Mutants of an antibody Fv against a bacterial ArsR/SmtB family transcription factor

Target sequence: MSHAPALTDREMTAIGKALADPRRFRMLREIAVAGTLCCQEMRATHPVSAATISHHMKELEAAGLVEIVRQGKFALLRFRQDTMQRYLGQLTGAFGAPLESCDD

Starting Fv, numbered sequentially along each chain: VH: DVQLQESGPSLVKPSQTLSLTCSVTGDSITSGWWSWIRKFPGNRLEYMGFVSLYGGPAYNPSLKSRISITRDTSKNQYYLDLNSVTTEDTATYYCANHNMDYWGQGTLVTVSA VL: DIVLTQSPATLSVTPGNSVSLSCRASQSIDKLLHWYQQKSHESPRLLIKYASTLESGIPSRFSGSGSGTDFTLSINSVETEDFGMYFCQQRRTQPKTFGGGTKLEIK

The two are predicted to dock like this:
Amino acid sequence: MSHAPALTDREMTAIGKALADPRRFRMLREIAVAGTLCCQEMRATHPVSAATISHHMKELEAAGLVEIVRQGKFALLRFRQDTMQRYLGQLTGAFGAPLESCDD
Amino acid sequence: DVQLQESGPSLVKPSQTLSLTCSVTGDSITSGWWSWIRKFPGNRLEYMGFVSLYGGPAYNPSLKSRISITRDTSKNQYYLDLNSVTTEDTATYYCANHNMDYWGQGTLVTVSA
Amino acid sequence: DIVLTQSPATLSVTPGNSVSLSCRASQSIDKLLHWYQQKSHESPRLLIKYASTLESGIPSRFSGSGSGTDFTLSINSVETEDFGMYFCQQRRTQPKTFGGGTKLEIK
């Protein structure tokens, strides 16, 4: 963890694309707050088809933001906080500059 | 830290609606998942359902036709409504967050004629 | 619904001795099992997350183990404050069912 490699430009782009869809963003936030969420809970809060939910979860998984643990018909959705922290850190490095005080 | 507090009537007549309020302090209800759990006489616990941080509820199938969980974000409260109660609904009702590391104190509701 | 069977229903123990409480699931729940303690006139308290992760603030004499269908809560050197009810809960599928509980009481 303390020496995880930097995300590549391709990985950074994939995360950005995954976050751009409003419904997928809501789904990710719901997973992140829960830590671990079953697909039944996700379906209960979104009035869309199982196929649509599966598509969004695969997009989040491909971006490394969610881990999907499957056992038969059951799927658990686990938030990848490590990926998100790396992404936010790299964005800050790329676009954020600290505010500086002007002293004599 | 998050604190939860149940409130509502302690006695409800059969066939009526049991209505409870959970008041949440220390965090916004729009930043969490919120649950209702009840404990029957004899120490049996039942997970009743939840409301998500965007207001979507889900319910235990055993209660689906009778239960409603809603919220009021301006008051930072969420609610339990259980319709058509019978004496079998007598229980201590708890509110809790999704991970159930924060619980209210519980409120006993007796259903009696 | 996933059924959780806790055994024994009642466990009598002299303080200072160690105990193990069992929770068996009707189908695999991986490690998605939590343990709760409830003392008389109190709300439940989370002890163990995900079968084996000790919740912050819980004494280290509590530990959990298991995966799949068989789970154990262990209390090393039981203290008088540990007496009460213990519940397991599965969090793999909805509804998040609880076990029937084990009452830990003084021998």

All structures and binding outcomes below were computed rather than measured.

1. Heavy Tyr54→Asn with heavy Asn99→Phe rendered the binder less sticky toward the target in the prediction. Tyr54, in CDR-H2, had lain against target Arg26 and Glu30 and hydrogen-bonded to Arg29, whereas Asn99, in CDR-H3, had only grazed target Val33 and Ala34. The mutant could not be placed reliably. Losing the ring's reach along this helix may have mattered, but the mutations were not separated.

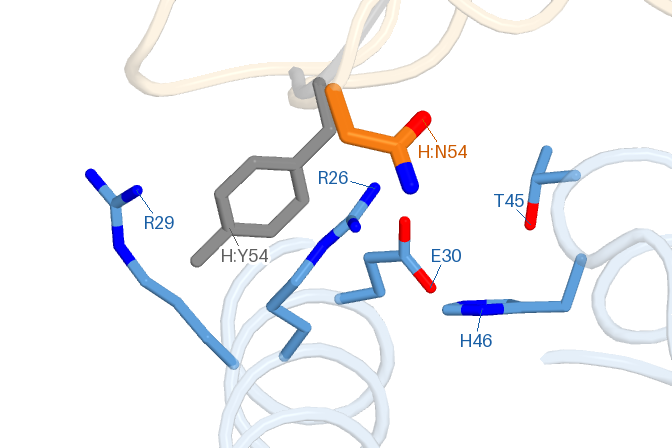
Heavy Tyr54→Asn overlaid on the earlier pose near target Arg26, Arg29 and Glu30, with the old side chain gray, the new one orange and target residues blue. Each close-up shows one of several predicted models, with close polar atoms joined by dashes; the text goes by what most predictions agree on, which may be fewer bonds.

2. The heavy Leu53→Tyr and heavy Tyr54→Asp substitutions reduced predicted affinity. Leu53 had rested on target Arg29, Glu30 and Val33, beside Tyr54. No dependable pose emerged. A larger ring at 53 may have fitted poorly, or the carboxylate at 54 may have been unwelcome near target Glu30.

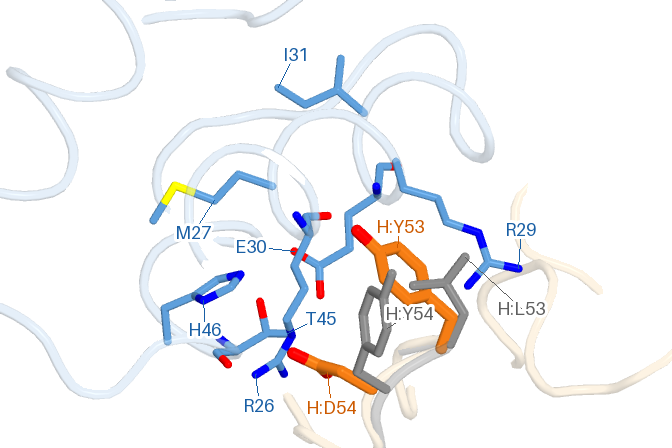
Heavy Leu53→Tyr and Tyr54→Asp overlaid on the earlier pose near target Arg26, Arg29 and Glu30.

3. The mutant carrying heavy Trp33→Leu and light Asp30→Leu far outperformed the starting design in predicted binding and became the best design so far. Trp33, in CDR-H1, had covered target Glu30, Val33, Leu37 and Thr45 and hydrogen-bonded to the Glu30 backbone; leucine retained only Val33. Light residue 30 stayed peripheral, skimming target Val69 instead of Gln71. Other contacts also disappeared, including heavy Thr30's backbone hydrogen bond to target Arg29. The contacts did not explain the gain, though relief of crowding or removal of a charge might have contributed.

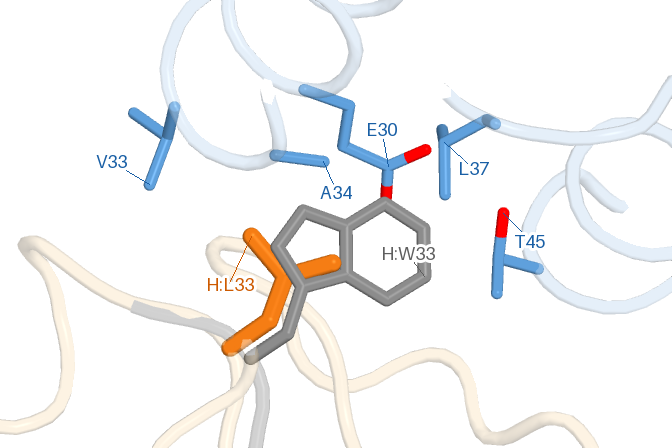
Heavy Trp33→Leu beside target Glu30, Val33, Leu37 and Thr45.

4. The variant with heavy Leu53→Glu and light Leu32→Ile was predicted to bind less tightly than the best design so far. Glu53 gave up leucine's contacts with target Arg29, Glu30 and Val33 and scarcely reached Arg26. Light residue 32, in CDR-L1, moved from target Leu76 to Phe74. The pose shifted, and heavy His98 left target Ala34. An acid probably suited the patch between target Glu30 and the nonpolar Val33 poorly.

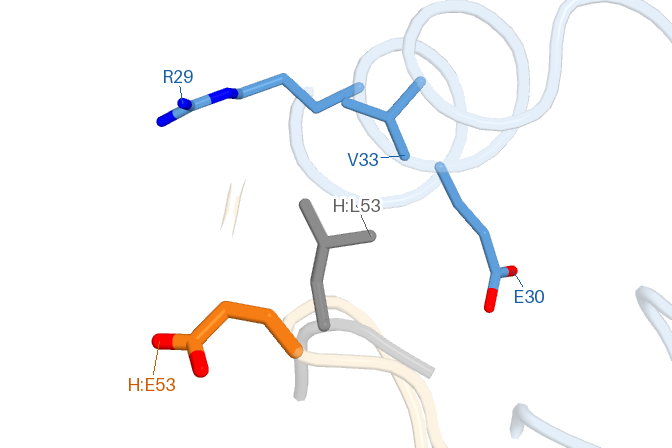
Heavy Leu53→Glu with target Arg29, Glu30 and Val33.

5. With heavy Phe50→His and heavy Ser52→Lys, the complex was expected to form far less readily. In CDR-H2, Phe50 had leaned on target Glu41 and Thr45, while Ser52 had sat against Glu30 and Thr45, hydrogen-bonding to Glu30. The mutant's position was uncertain. Although lysine complements glutamate in charge, it may have been too long here, and histidine offered a smaller, more polar ring than phenylalanine.

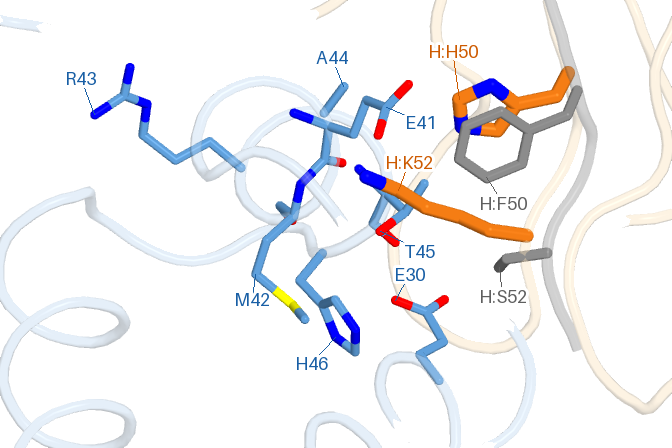
Heavy Ser52→Lys and Phe50→His overlaid on the earlier pose near target Glu30, Glu41 and Thr45.

6. Heavy Gly56→Thr and light Ser28→Thr rendered the modelled binder far less potent at binding the target. Thr56, in CDR-H2, met target Thr45 and hydrogen-bonded to its backbone, where glycine had made little contact. Light residue 28 remained marginal to target Gln71. The added contacts could not account for the loss; the loop may have needed glycine's backbone freedom.

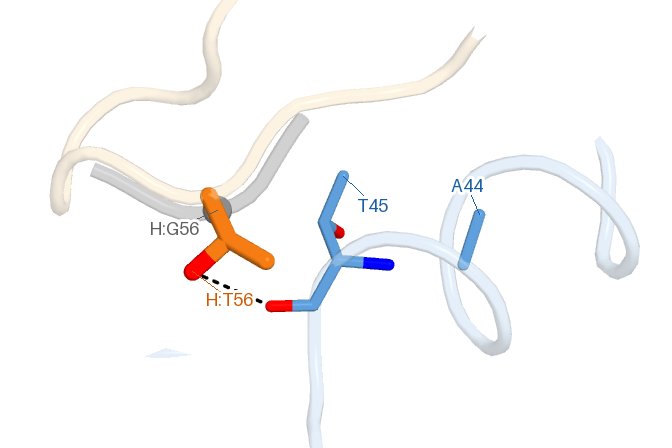
Heavy Gly56→Thr next to target Ala44 and Thr45.

7. Heavy Gly32→Leu and light Gln94→Leu left the binder about as sticky as before in the prediction, and neither was kept. Heavy residue 32, in CDR-H1, still only brushed target Val33. Light Leu94, in CDR-L3, lay against target Glu41 as glutamine had, suggesting that the amide was dispensable. Heavy Leu53 gained a backbone hydrogen bond to target Glu30 without evident net benefit.

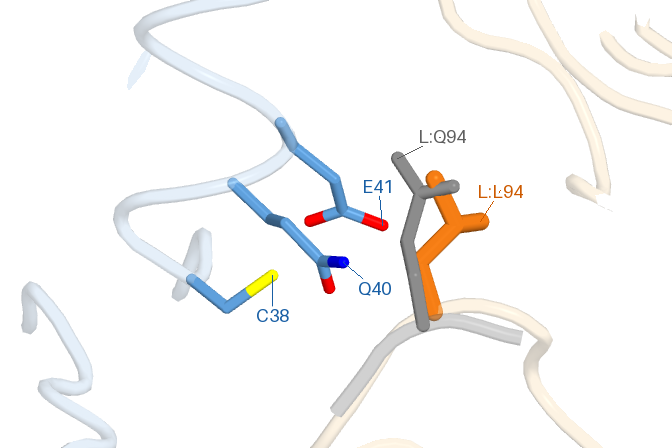
Light Gln94→Leu near target Cys38, Gln40 and Glu41.

8. The heavy Leu33→Phe and heavy Pro57→Thr substitutions lowered predicted affinity. Phe33 spread over target Glu30, Val33, Ala34 and Leu37, where leucine had met only Val33, but heavy Ser52 lost contact with target Thr45. Residue 57, in CDR-H2, stayed at the fringe of target Ala44 and Thr45. As with tryptophan, a ring at 33 touched more of the target in a less favored design. Its bulk may have disturbed its neighbors, or CDR-H2 may have missed proline's rigidity.

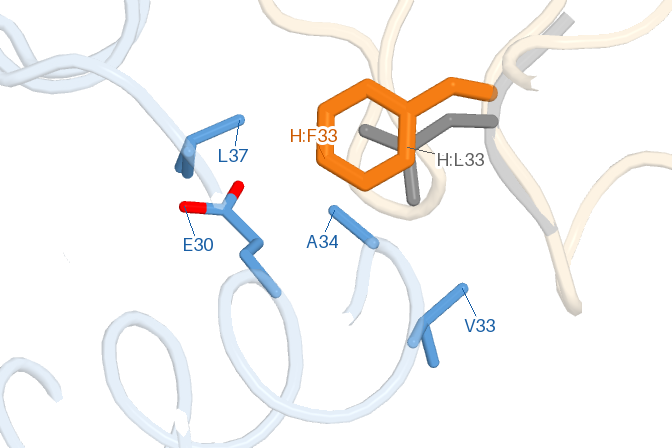
Heavy Leu33→Phe with target Glu30, Val33, Ala34 and Leu37.

9. The mutant with heavy Thr30→Tyr and light Tyr50→His underperformed the best design so far in predicted binding. Heavy residue 30, in CDR-H1, only grazed target Arg29 before and after, so the ring found no new surface. Light residue 50, in CDR-L2, lost its faint contact with target Ala34. These small changes offered no clear explanation.

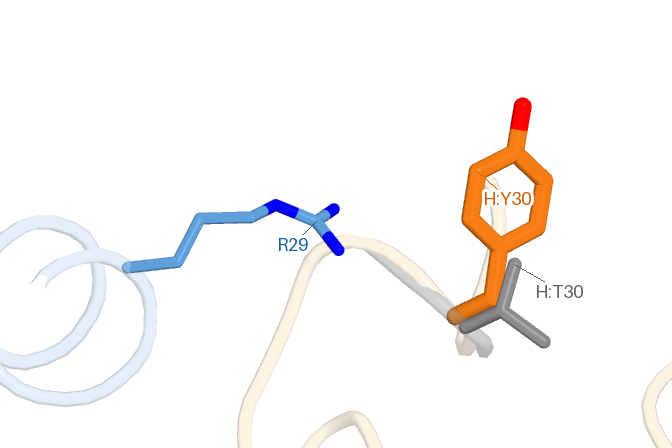
Heavy Thr30→Tyr beside target Arg29.

10. The variant with heavy Ser52→Asn and light Gln94→Ser was predicted to bind more tightly and became the best design so far. Asn52 preserved the hydrogen bond to target Glu30 and the contacts with Glu30 and Thr45, and Ser94 stayed against target Glu41. Heavy Leu33 now reached target Glu30, while heavy Tyr54 lost its hydrogen bond to target Arg29. A short, neutral amide plausibly filled the space at 52 better, but neither mutation could be credited alone.

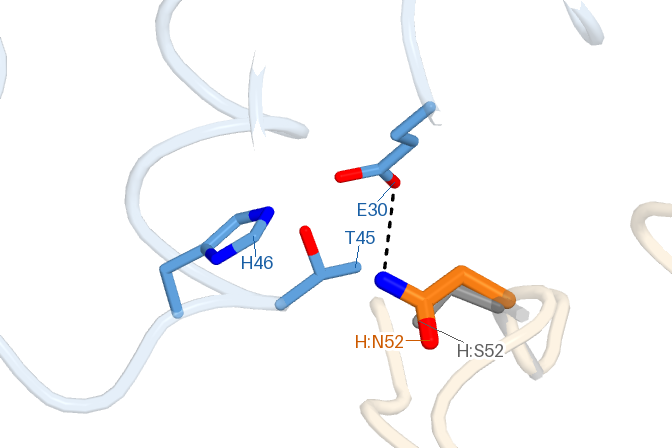
Heavy Ser52→Asn among target Glu30, Thr45 and His46.

11. After heavy Asn52→Asp and heavy Pro57→Thr, the complex was expected to form less readily. Asp52 occupied the same place against target Glu30 and Thr45, but exchanged the hydrogen bond to Glu30 for a close approach of two negative charges. Repulsion was a likely cause. Thr57 again hardly met target Ala44 and Thr45, yet could not be cleared, having also appeared in mutant 8.

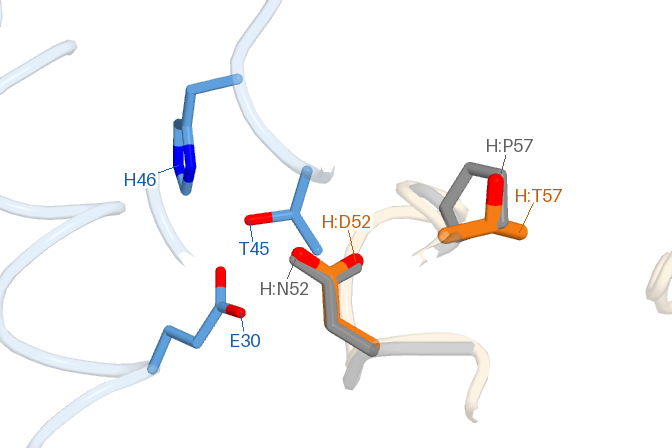
Heavy Asn52→Asp, made together with Pro57→Thr, near target Glu30, Thr45 and His46.

12. Heavy Asn52→Gln and light Ser94→Tyr made the binder far less potent in the prediction. Gln52 hydrogen-bonded to both target Glu30 and Thr45, and Tyr94 extended from target Glu41 to Gln40. However, heavy Leu33 parted from target Glu30 and heavy Ala58 from target Glu41. Both replacements were larger and may have compromised the fit despite their added contacts.

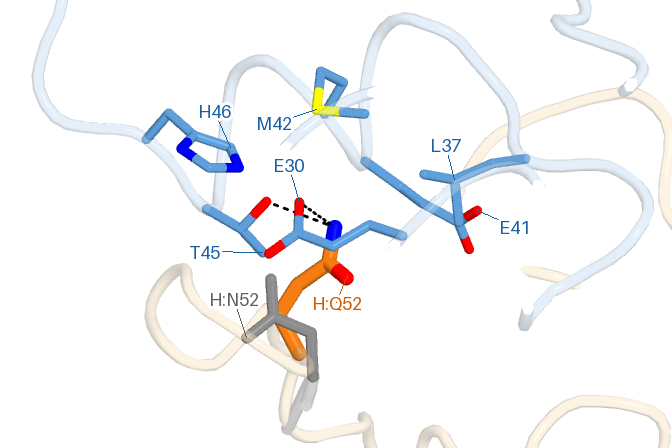
Heavy Asn52→Gln with target Glu30, Glu41 and Thr45.

13. Heavy Asn52→Trp with light Ser94→Thr rendered the modelled binder far less sticky. No reliable pose was obtained. Serine to threonine was a modest change beside target Glu41, whereas tryptophan put a large ring where asparagine had nestled against target Glu30 and Thr45. Crowding at 52 seemed the likelier cause.

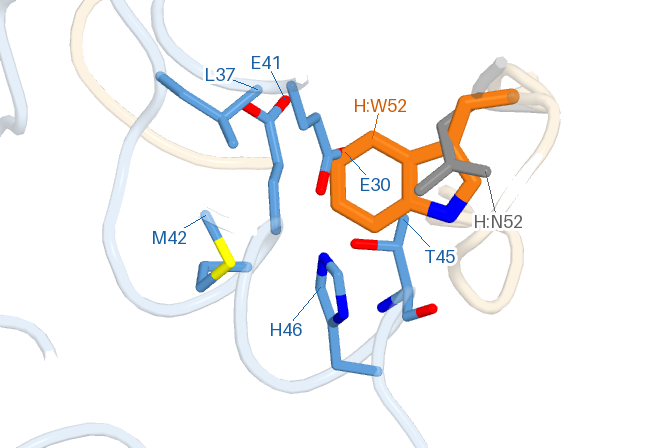
Heavy Asn52→Trp overlaid on the earlier pose near target Glu30, Glu41 and Thr45.

14. The heavy Tyr54→Gln and light Thr93→Leu substitutions reduced computed affinity. Gln54 still met target Arg26, and Leu93, in CDR-L3, still met target Phe74. Heavy Asn52 gained a hydrogen bond to target Thr45, while heavy Ala58 lost target Glu41. These contacts did not settle the cause, although a flat ring may have lain against arginine better than a flexible amide.

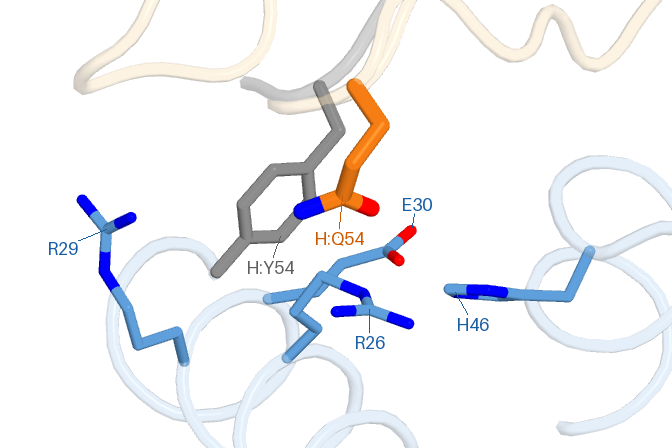
Heavy Tyr54→Gln near target Arg26, Arg29 and Glu30.

15. The mutant with heavy Leu33→Asp and light Ser94→Tyr fell far short of the best design so far in predicted binding. Asp33 left target Glu30 and barely reached Val33, and heavy Asn52 no longer lay snugly against target Glu30. An acid was probably ill suited to this nonpolar and acidic patch. Tyr94 covered target Cys38, Gln40 and Glu41, but for the second time accompanied a large loss.

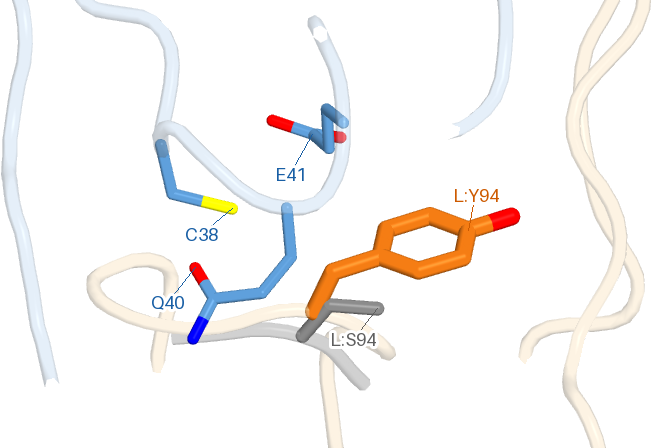
Light Ser94→Tyr against target Cys38, Gln40 and Glu41.

16. The variant with heavy Tyr54→Asp and light Ser28→Thr was predicted to bind less tightly. Asp54 formed a salt bridge with target Arg26, and heavy Asn52 and Asn99 gained hydrogen bonds to target Thr45 and the Val33 backbone, respectively. Thr28 stayed marginal to target Gln71, as in mutant 6. The contacts did not explain the decline; an exposed ion pair may have been worth less than the ring, or Thr28 may have carried its own cost.

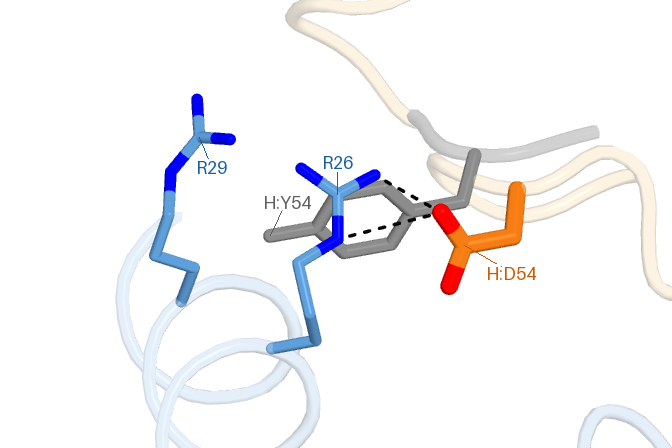
Heavy Tyr54→Asp beside target Arg26 and Arg29.

17. With heavy Asn52→Trp and light Gln27→Gly, the complex was expected to form far less readily. Gln27, in CDR-L1, had only skimmed target Phe74, whereas Asn52 had hydrogen-bonded to target Glu30. As in mutant 13, the pose was unresolved. The same result with a different partner mutation strengthened the inference that tryptophan was too large at 52.

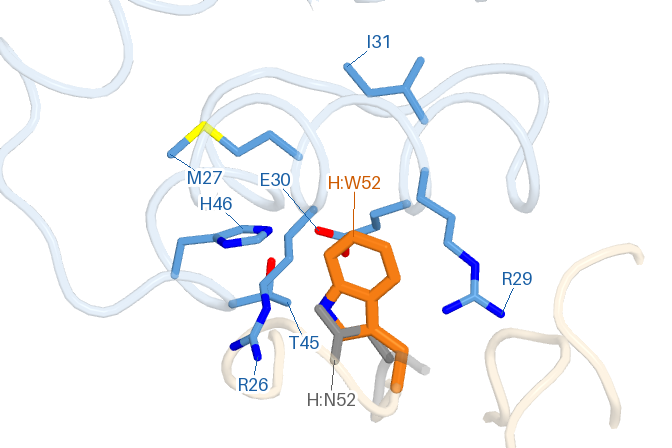
Heavy Asn52→Trp overlaid on the earlier pose near target Glu30, Thr45 and His46.

18. Heavy His98→Phe and light Leu32→Glu rendered the binder more potent in the prediction, and both were kept. Phe98, in CDR-H3, retained target Ala34 and added Leu37, matching a nonpolar ring to a nonpolar surface. Glu32 stayed against target Leu76 and formed a salt bridge with Arg78 on the same strand. Heavy Asn99 and light Ser28 also gained hydrogen bonds, to the target Ala34 backbone and Gln71, respectively. Either mutation, or both, could have supplied the gain.

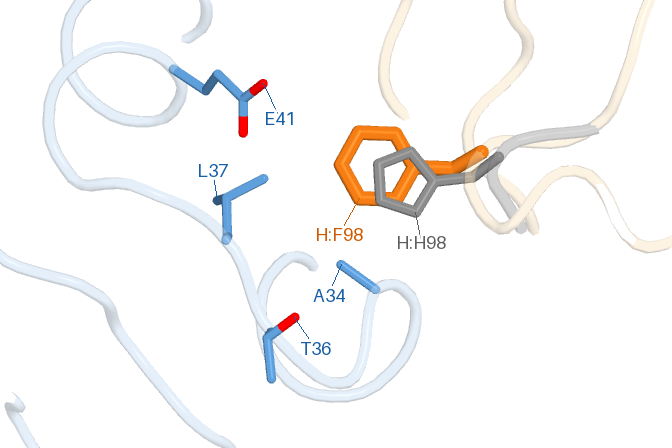
Heavy His98→Phe with target Ala34 and Leu37.

Mutant 18 was the best design overall, with a confidently modelled interface and far better predicted binding than the start. It carried heavy Trp33→Leu, Ser52→Asn and His98→Phe, and light Asp30→Leu, Leu32→Glu and Gln94→Ser.

Final Fv: VH: DVQLQESGPSLVKPSQTLSLTCSVTGDSITSGLWSWIRKFPGNRLEYMGFVNLYGGPAYNPSLKSRISITRDTSKNQYYLDLNSVTTEDTATYYCANFNMDYWGQGTLVTVSA VL: DIVLTQSPATLSVTPGNSVSLSCRASQSILKELHWYQQKSHESPRLLIKYASTLESGIPSRFSGSGSGTDFTLSINSVETEDFGMYFCQQRRTSPKTFGGGTKLEIK

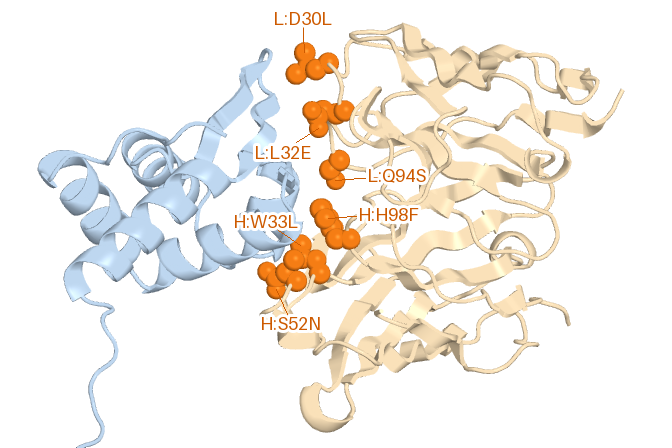
The final complex, with the target pale blue, the binder pale orange and side chains that differ from the start as orange spheres.

Because mutations came in pairs, preferences at single positions remained inferences. Against target Glu30, Val33, Ala34 and Leu37, the predictions favored nonpolar heavy-chain residues: leucine at 33 and 53 and phenylalanine at 98. They favored a compact, neutral hydrogen-bonding residue at heavy 52, with asparagine linking target Glu30 and Thr45, and retained rings at heavy 50, against target Glu41 and Thr45, and heavy 54, against target Arg26.

In the light chain, the favored design paired Glu32 with target Arg78 and Lys96 with target Glu41. Light Arg92 and Thr93 held target Phe74 and Leu76, and a small Ser94 made a backbone hydrogen bond to target Gln40.

The predictions disfavored designs with acids at heavy 33, 52 or 53, all near target Glu30, long or bulky side chains at heavy 52, or rings at heavy 33 or light 94. Designs replacing heavy Tyr54, Gly56 or Pro57, or light Ser28, also fared worse. Overall, they favored matching size and charge to each site over simply adding contacts.